Target, the H/ACA RNA-protein complex protein Gar1 from a Thermoplasmatota archaeon: MKIEGKIETISDHEEIIARFLKLPQIGASVFDNKKKFIGEVGWIFGPVENPYVEIKLNIDSKKRLTMMREKIYVEEI

Starting nanobody: EVQLVESGGGVVQPGGSLRLSCVASRITISGRQMAWYRQTPGNQRDWLATILASGLGFYADSVKGRFTVSRDNAKNTVYLQMNSLRPEDTALYYCRDNNSGYWGQGTLVTVSS

Predicted starting complex, target first:
């Protein structure tokens, strides 16, 4: 099963914040909608049912801004 | 060991304002994600606000528009400005360093007539 999230915020310091439909595991692998590995779940805060999740992206910095509003996925374990 | 010391709590009337401070020691808050929570007796700590290293803040719906989180990295301090306070805001308020998971001791806010 996959937990779906959406990138909502990219800060001036390239901090990436997504909203998820369920609570993912810290450190879990993150994939884009083409099943490509793009990074890991970092810190989690906010409501349990709709958490804010920092994503530690492992992609080129120029590409990071194109991720705005993109759907992302984490494997449920 | 990380030490976080909250202050600025007290007794205030409904509609009033308070500013809480969280001074960190043995770490620099620069580059860290910091947060505010509150707790009433018998309940879990409720998330209120998170401030990113960049200074961008996120808020629980219950406090959005009334509370503002900020940081002063030079003073190693995080603030919570609380406006339009209500009796239901009465709680013990905690600062947290999300990177280390450490909590402060808490500062008590009482909102009553």
């Amino acid at each position: 099963m996959k937990i779906e999230g959406k990138i909502e915020t990219i800060s001036d310091h390239e901090e990436i914040i997504a909203r998820f439909l369920k609570l993912p595991q810290i450190g879990a692998s993150v994939f884009d909608n083409k099943k490509k590995f793009i990074g890991e779940v970092g810190w989690i805060f906010g409501p349990v049912e709709n958490p804010y999740v920092e994503i530690k992206l492992n992609i080129d910095s120029k590409k990071r801004l194109t991720m705005m509003r993109e759907k992302i996925y984490v494997e449920e374990i | 060991e990380v030490q976080l010391v909250e202050s600025g709590g007290g007794v205030v009337q409904p509609g009033g304002s308070l500013r809480l401070s969280c001074v960190a020691s043995r770490i620099t808050i620069s580059g860290r994600q910091m947060a505010w929570y509150r707790q009433t007796p018998g309940n879990q700590r409720d998330w209120l606000a998170t401030i990113l290293a960049s200074g961008l803040g996120f808020y629980a719906d219950s406090v959005k528009g009334r509370f503002t989180v900020s940081r002063d990295n030079a003073k190693n301090t995080v603030y919570l400005q609380m406006n339009s306070l209500r009796p239901e805001d009465t709680a013990l308020y905690y600062c947290r360093d999300n990177n280390s998971g450490y909590w402060g001791q808490g500062t008590l806010v009482t909102v009553s007539s």

The site lay across several Gar1 strands and their adjoining loops, with hydrophobic and aromatic residues (Ile17, Trp43, Phe45, Tyr52) beside acidic ones (Asp12, Glu15, Glu54). The starting binder engaged it mainly through CDR2 and framework Trp47, which covered the target's Phe45, Gly46, Pro47 and Tyr52. Residues are numbered sequentially along each chain, not by an antibody scheme. All structures were computed, and every statement about binding is a prediction from a modelled interface, not a measurement. Each round edited the best design so far, called the template.

## Round 1: L56V

L56V, in CDR2, was predicted to be neutral, and the template stayed as it was. Leucine had only grazed the target's Thr9 and Ser11, and the shorter valine did the same, so there was apparently little to lose by trimming it.

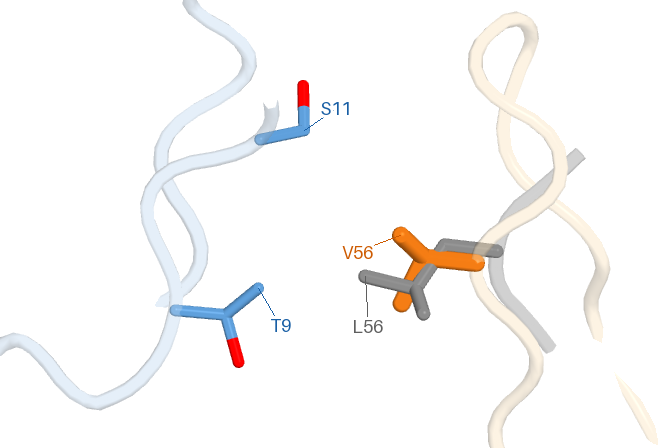
L56V, with the old side chain in gray, the new one in orange, and target residues Thr9 and Ser11 in blue. In every panel, a dashed line is a polar contact in that particular model; the text goes by what most predictions agree on, which may be fewer bonds.

## Round 2: A53V

The CDR2 edit A53V ranked higher and entered the template. Both alanine and valine hydrogen-bonded to the target's Glu15 through their backbone, so the local contacts did not explain the gain. Elsewhere, binder Gln33 came to rest against target Trp43 and formed a hydrogen bond to target Glu54. A β-branched residue restricts the backbone, and valine may have subtly changed how the binder sat.

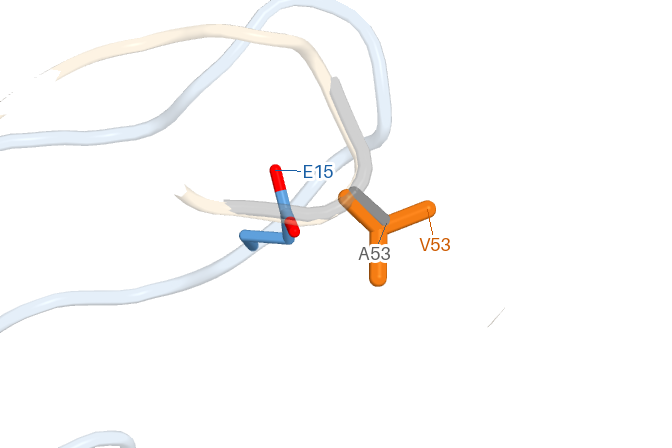
A53V beside the target's Glu15.

## Round 3: Q33M

Q33M, in CDR1, was predicted to strengthen binding and was carried forward. Methionine gave up glutamine's hydrogen bond to target Glu54 but lay against the target's Glu15, Trp43 and Glu54. Binder Val53 and Asn98 gained contact with target Glu15 and Trp43 respectively, while binder Leu52 lost target Phe45. Glutamate has a nonpolar stem beneath its charge, and a flexible methionine plausibly fitted well among these stems and the indole ring.

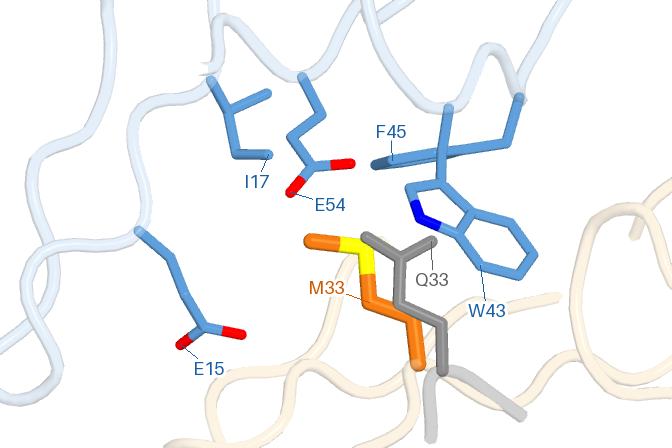
Q33M among target residues Glu15, Ile17, Trp43, Phe45 and Glu54.

## Round 4: S100D

With S100D in CDR3, the design ranked about the same, and serine was retained. Neither residue made lasting contact with Gar1, which probably explains why an added negative charge mattered little here.

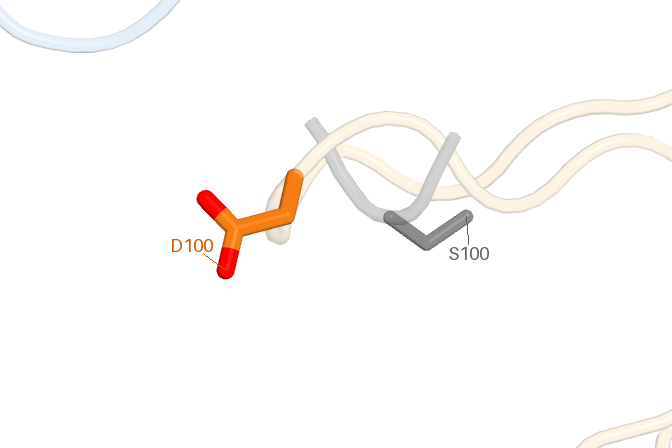
S100D, with no target residue near enough to be drawn.

## Round 5: F58L

F58L, in CDR2, was predicted to weaken binding and was dropped. Phenylalanine had spanned the target's Thr9, Ile17, Phe45 and Tyr52, whereas leucine reached only the aromatic pair. New contacts from binder Met33 to target Ile17 and binder Val53 to target His13 did not compensate. This patch seemed to need the breadth of a ring as well as hydrophobicity.

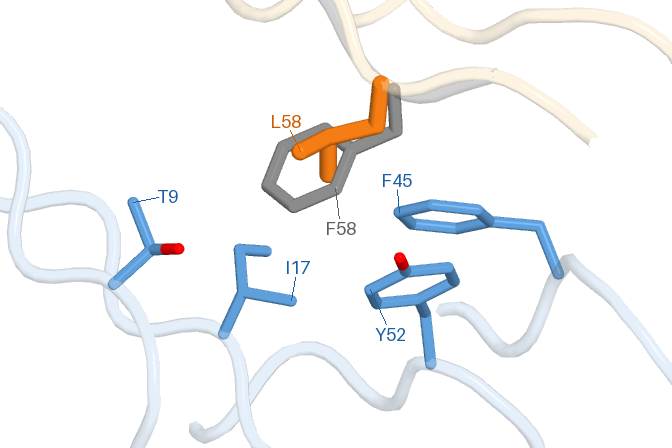
F58L facing the target's Thr9, Ile17, Phe45 and Tyr52.

## Round 6: L52Q

The CDR2 edit L52Q ranked far worse, so the template kept leucine. That side chain had rested on the target's Glu15 and Ile17, while glutamine kept Ile17 but traded Glu15 for Glu14. Binder Ser54 also gained a hydrogen bond to Glu14, but binder Met33 and Val53 lost their hold on Glu15, including the backbone hydrogen bond from Val53. One polar replacement thus appeared to unsettle a whole cluster of contacts.

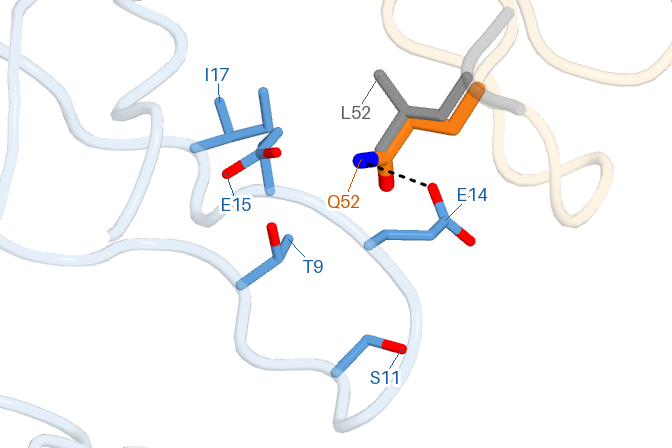
L52Q with target residues Thr9, Ser11, Glu14, Glu15 and Ile17.

## Round 7: D97L

D97L, in CDR3, was predicted to be tolerated without benefit, leaving the template unchanged. Aspartate had brushed target Trp43, and leucine found no consistent partner. Nearby, binder Asn98 gained a backbone hydrogen bond to Trp43, and binder Asn99 met target Ile26 and bonded to the backbone of target Gly42. Extra contacts did not guarantee a higher rank.

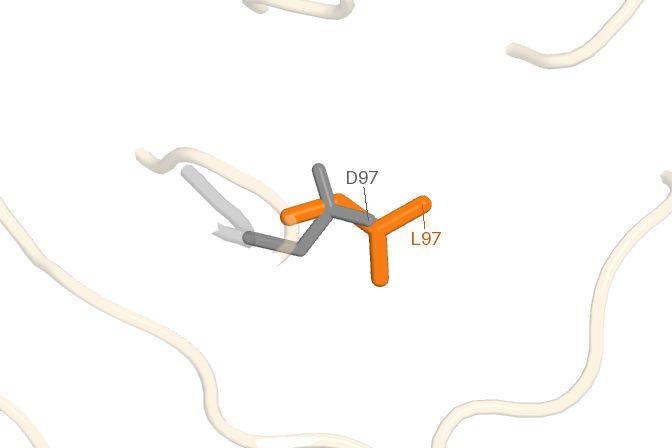
D97L, with no target residue within drawing distance.

## Round 8: L56I/D97L/N99Y/G101Q

The combination L56I/D97L/N99Y/G101Q was predicted to be advantageous and became the template. In CDR3, Asn99 had lacked a stable partner in the previous template. Tyr99 lay against the target's Gly42 and Trp43 and hydrogen-bonded to the Trp43 backbone and to Glu54. In CDR2, Ile56 settled on target Ser11, where leucine had only skimmed Thr9, and binder Val53 gained target His13. The binder's Leu97 remained marginal, and position 101 stayed off the interface.

Tyrosine offers both a ring and a hydroxyl, a plausible match for an aromatic surface beside a carboxylate. The edits came together, however, so none could be given the credit alone.

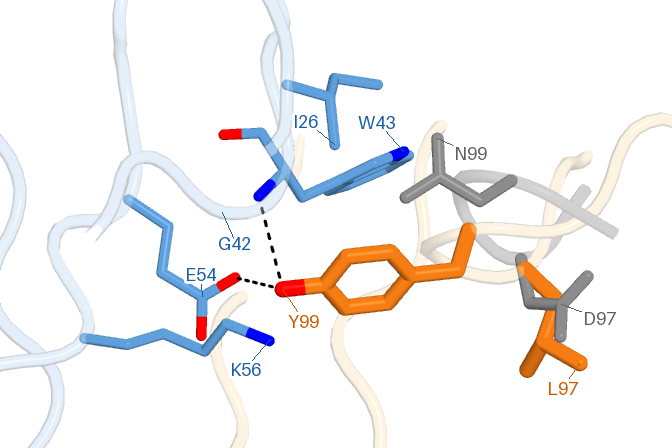
N99Y and D97L with the target's Ile26, Gly42, Trp43, Glu54 and Lys56.

## Round 9: T50L/L97G/N98F/Y99W

T50L/L97G/N98F/Y99W was predicted to be highly damaging and was discarded. In CDR3, Trp99 held none of tyrosine's contacts, while Gly97 and Phe98 met target Trp43 much as their predecessors had. In CDR2, Leu50 kept target Phe45 and added Trp43, but framework Trp47 lost target Pro47. Losing the tyrosine network was a likely contributor, although flexibility from glycine or crowding by the larger residues could also have mattered.

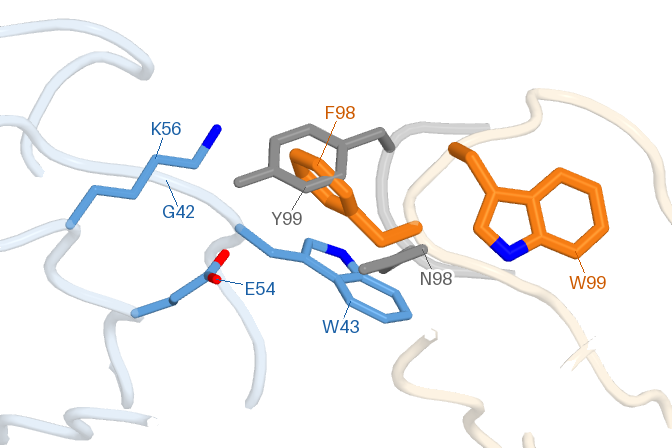
Y99W and N98F with target residues Gly42, Trp43, Glu54 and Lys56.

## Round 10: M34F/A35G/S54D/R96Y

The design carrying M34F/A35G/S54D/R96Y ranked far lower and was set aside. In CDR2, Ser54 had touched target His13 and hydrogen-bonded to target Glu15 through both backbone and side chain. Aspartate instead met the target's Ser11 and Asp12 backbone, bringing its negative charge close to Asp12 and Glu15.

Repulsion and lost bonds offered a reasonable explanation, though S54D was not tested alone. In CDR1, Phe34 and Gly35 only grazed target Trp43. Added contacts from binder Tyr96 (CDR3) and Thr50 to Trp43, and from binder Tyr99 to target Glu54 and Lys56, did not rescue the design.

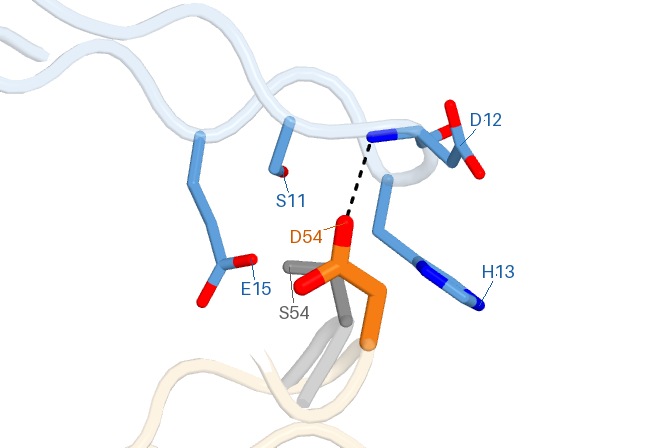
S54D beside the target's Ser11, Asp12, His13 and Glu15.

## Round 11: S30R/V53A/I56L/Y99Q

S30R/V53A/I56L/Y99Q was predicted to be deleterious and was not kept. Binder Gln99 still touched target Trp43 but lacked tyrosine's hydrogen bonds and its contact with Gly42. In CDR2, Ala53 retained only the backbone bond to target Glu15, and Leu56 let go of target Ser11. Binder Trp47 also lost target Pro47, while Arg30 in CDR1 engaged nothing steadily. The cost may have been spread over several thinned contacts.

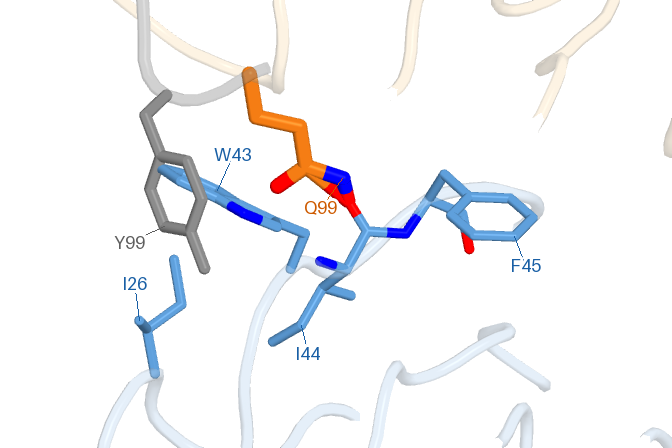
Y99Q, with the old binder laid onto the new pose, near target Ile26, Trp43, Ile44 and Phe45.

## Round 12: A35K/T50Y/V53A/S54D

A35K/T50Y/V53A/S54D, spanning CDR1 and CDR2, ranked far worse, and the template stood. The binder could not be placed reliably, so there were no new contacts to interpret. Bulky residues replaced small ones near the target's Trp43 and Phe45, and aspartate again replaced the serine that had bonded to target Glu15, but crowding and repulsion remained conjectures.

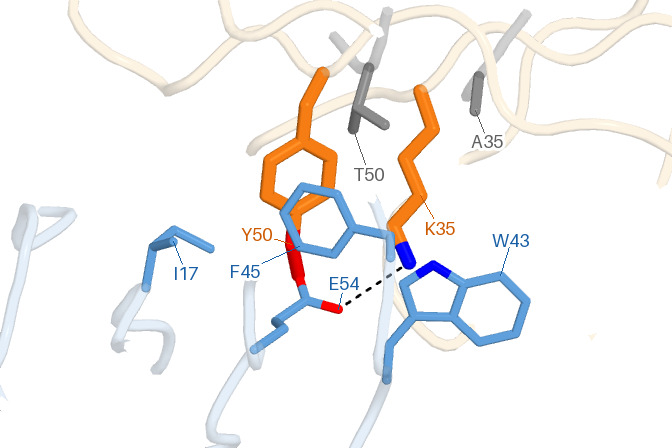
T50Y and A35K with target residues Ile17, Trp43, Phe45 and Glu54.

## Round 13: S54Q

S54Q, in CDR2, was predicted to weaken binding, and serine stayed. Glutamine lay against the target's Asp12 and His13 and hydrogen-bonded to the side chain and backbone of Asp12, but the bonds to Glu15 disappeared. Since an uncharged replacement also fared poorly, serine's small size and fit to Glu15 probably mattered in their own right.

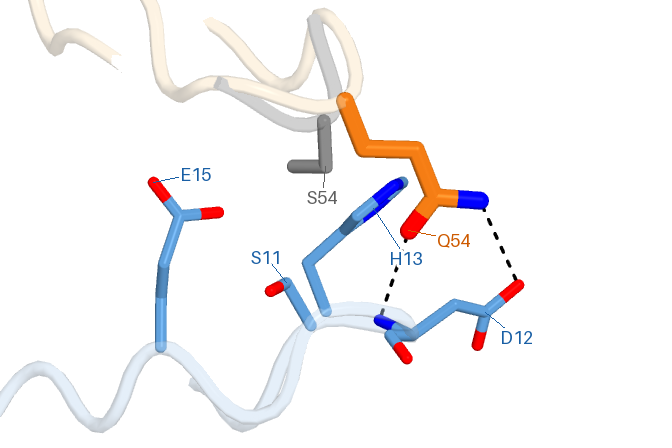
S54Q near the target's Ser11, Asp12, His13 and Glu15.

## Round 14: L97Q

The CDR3 edit L97Q was predicted to be neutral and was not adopted. Glutamine, like leucine, made only glancing contact with target Trp43. Together with round 7, this suggested a peripheral position that accepted acidic, polar and hydrophobic side chains alike.

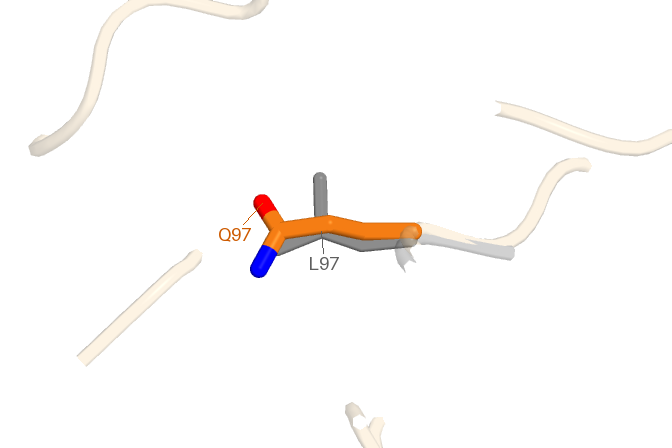
L97Q, with no target residue close enough to appear.

## Round 15: M33H

With M33H in CDR1, the design ranked lower, so methionine remained. Histidine still touched the target's Glu15 and Trp43 and formed a hydrogen bond to Glu54. Binder Thr50 gained target Trp43 and binder Tyr99 bonded to target Lys56, but binder Val53 no longer nestled against target His13 and Glu15. As in round 3, a pliable nonpolar side chain seemed more valuable here than a hydrogen bond.

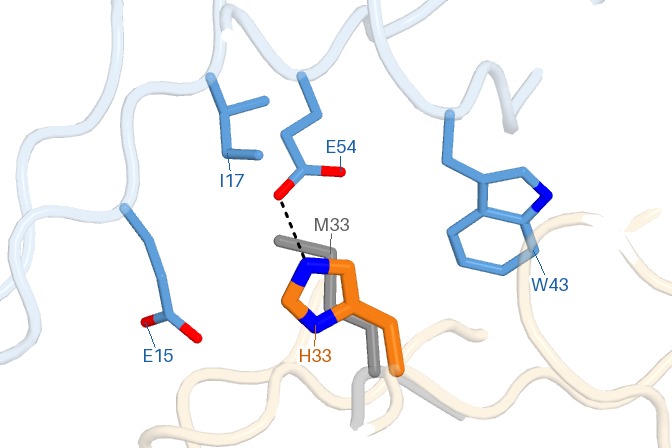
M33H among target residues Glu15, Ile17, Trp43 and Glu54.

## Round 16: N98A

N98A, in CDR3, ranked about level with the template, which kept asparagine. Alanine preserved the contact with target Trp43, suggesting that the amide was dispensable. Binder Met33 lost contact with target Glu15 at no evident cost.

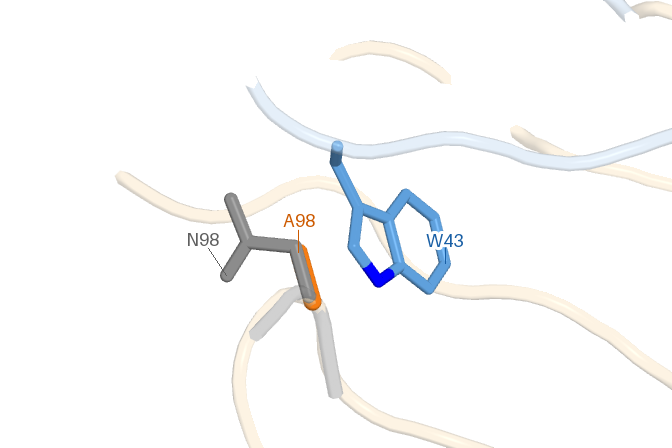
N98A next to the target's Trp43.

## Round 17: M33Q/V53A/L97D/Y99N

M33Q/V53A/L97D/Y99N, which restored starting residues across the CDRs, was predicted to be damaging and was rejected. Binder Asn99 lost all of tyrosine's contacts, and Ala53 kept only its backbone bond to target Glu15. Binder Gln33 bonded to Glu15 and touched target Trp43 but left target Glu54. The binder's Asp97 stayed marginal, while its Thr50 gained Trp43. The result was consistent with the earlier gains, without separating their contributions.

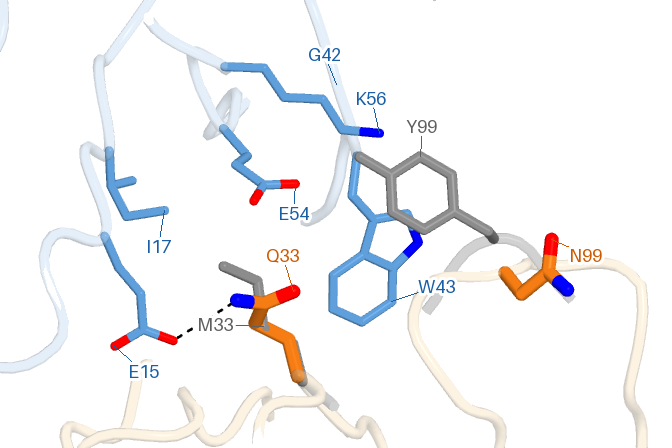
M33Q and Y99N with the target's Glu15, Ile17, Gly42, Trp43, Glu54 and Lys56.

## The final design

The best design was the template from round 8. It carried Q33M/A53V/L56I/D97L/N99Y/G101Q, ranked far better than the starting nanobody, and had a confidently predicted interface.

Final sequence: EVQLVESGGGVVQPGGSLRLSCVASRITISGRMMAWYRQTPGNQRDWLATILVSGIGFYADSVKGRFTVSRDNAKNTVYLQMNSLRPEDTALYYCRLNYSQYWGQGTLVTVSS

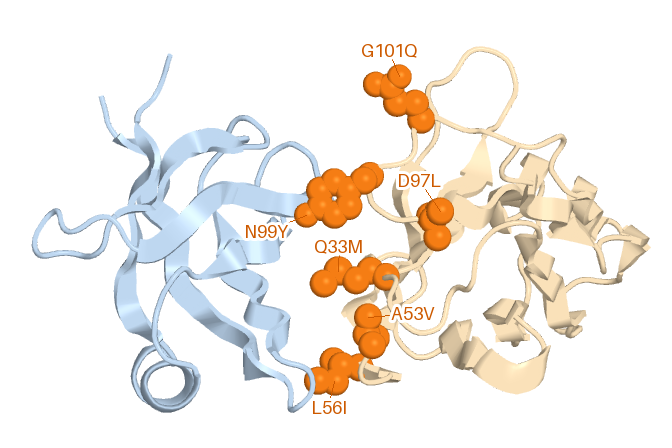
The whole final complex, with the target pale blue, the binder pale orange, and side chains that differ from the start as orange spheres.

## What Gar1 wanted from a binder

The predictions favored broad nonpolar coverage of the target's Ile17, Phe45 and Tyr52, with an aromatic ring at binder position 58 and leucine at 52. Binder Trp47 and Thr50 also covered this patch, though neither was edited alone. Around target Glu15, they favored valine at binder position 53 and a small hydrogen-bonding serine at 54. Near target Trp43 and Glu54, flexible methionine was preferred at binder position 33. The best design also used Tyr99 there and Ile56 against target Ser11, although support for both came only from combined edits.

The predictions argued against polar replacements at binder positions 33 and 52, a smaller aliphatic residue at 58 and a longer one at 54. With less certainty, they also disfavored an acid at 54, added bulk at 50 and the loss of tyrosine at 99. Positions 97, 98 and 100 tolerated the single edits tried and appeared to leave the most room for variation.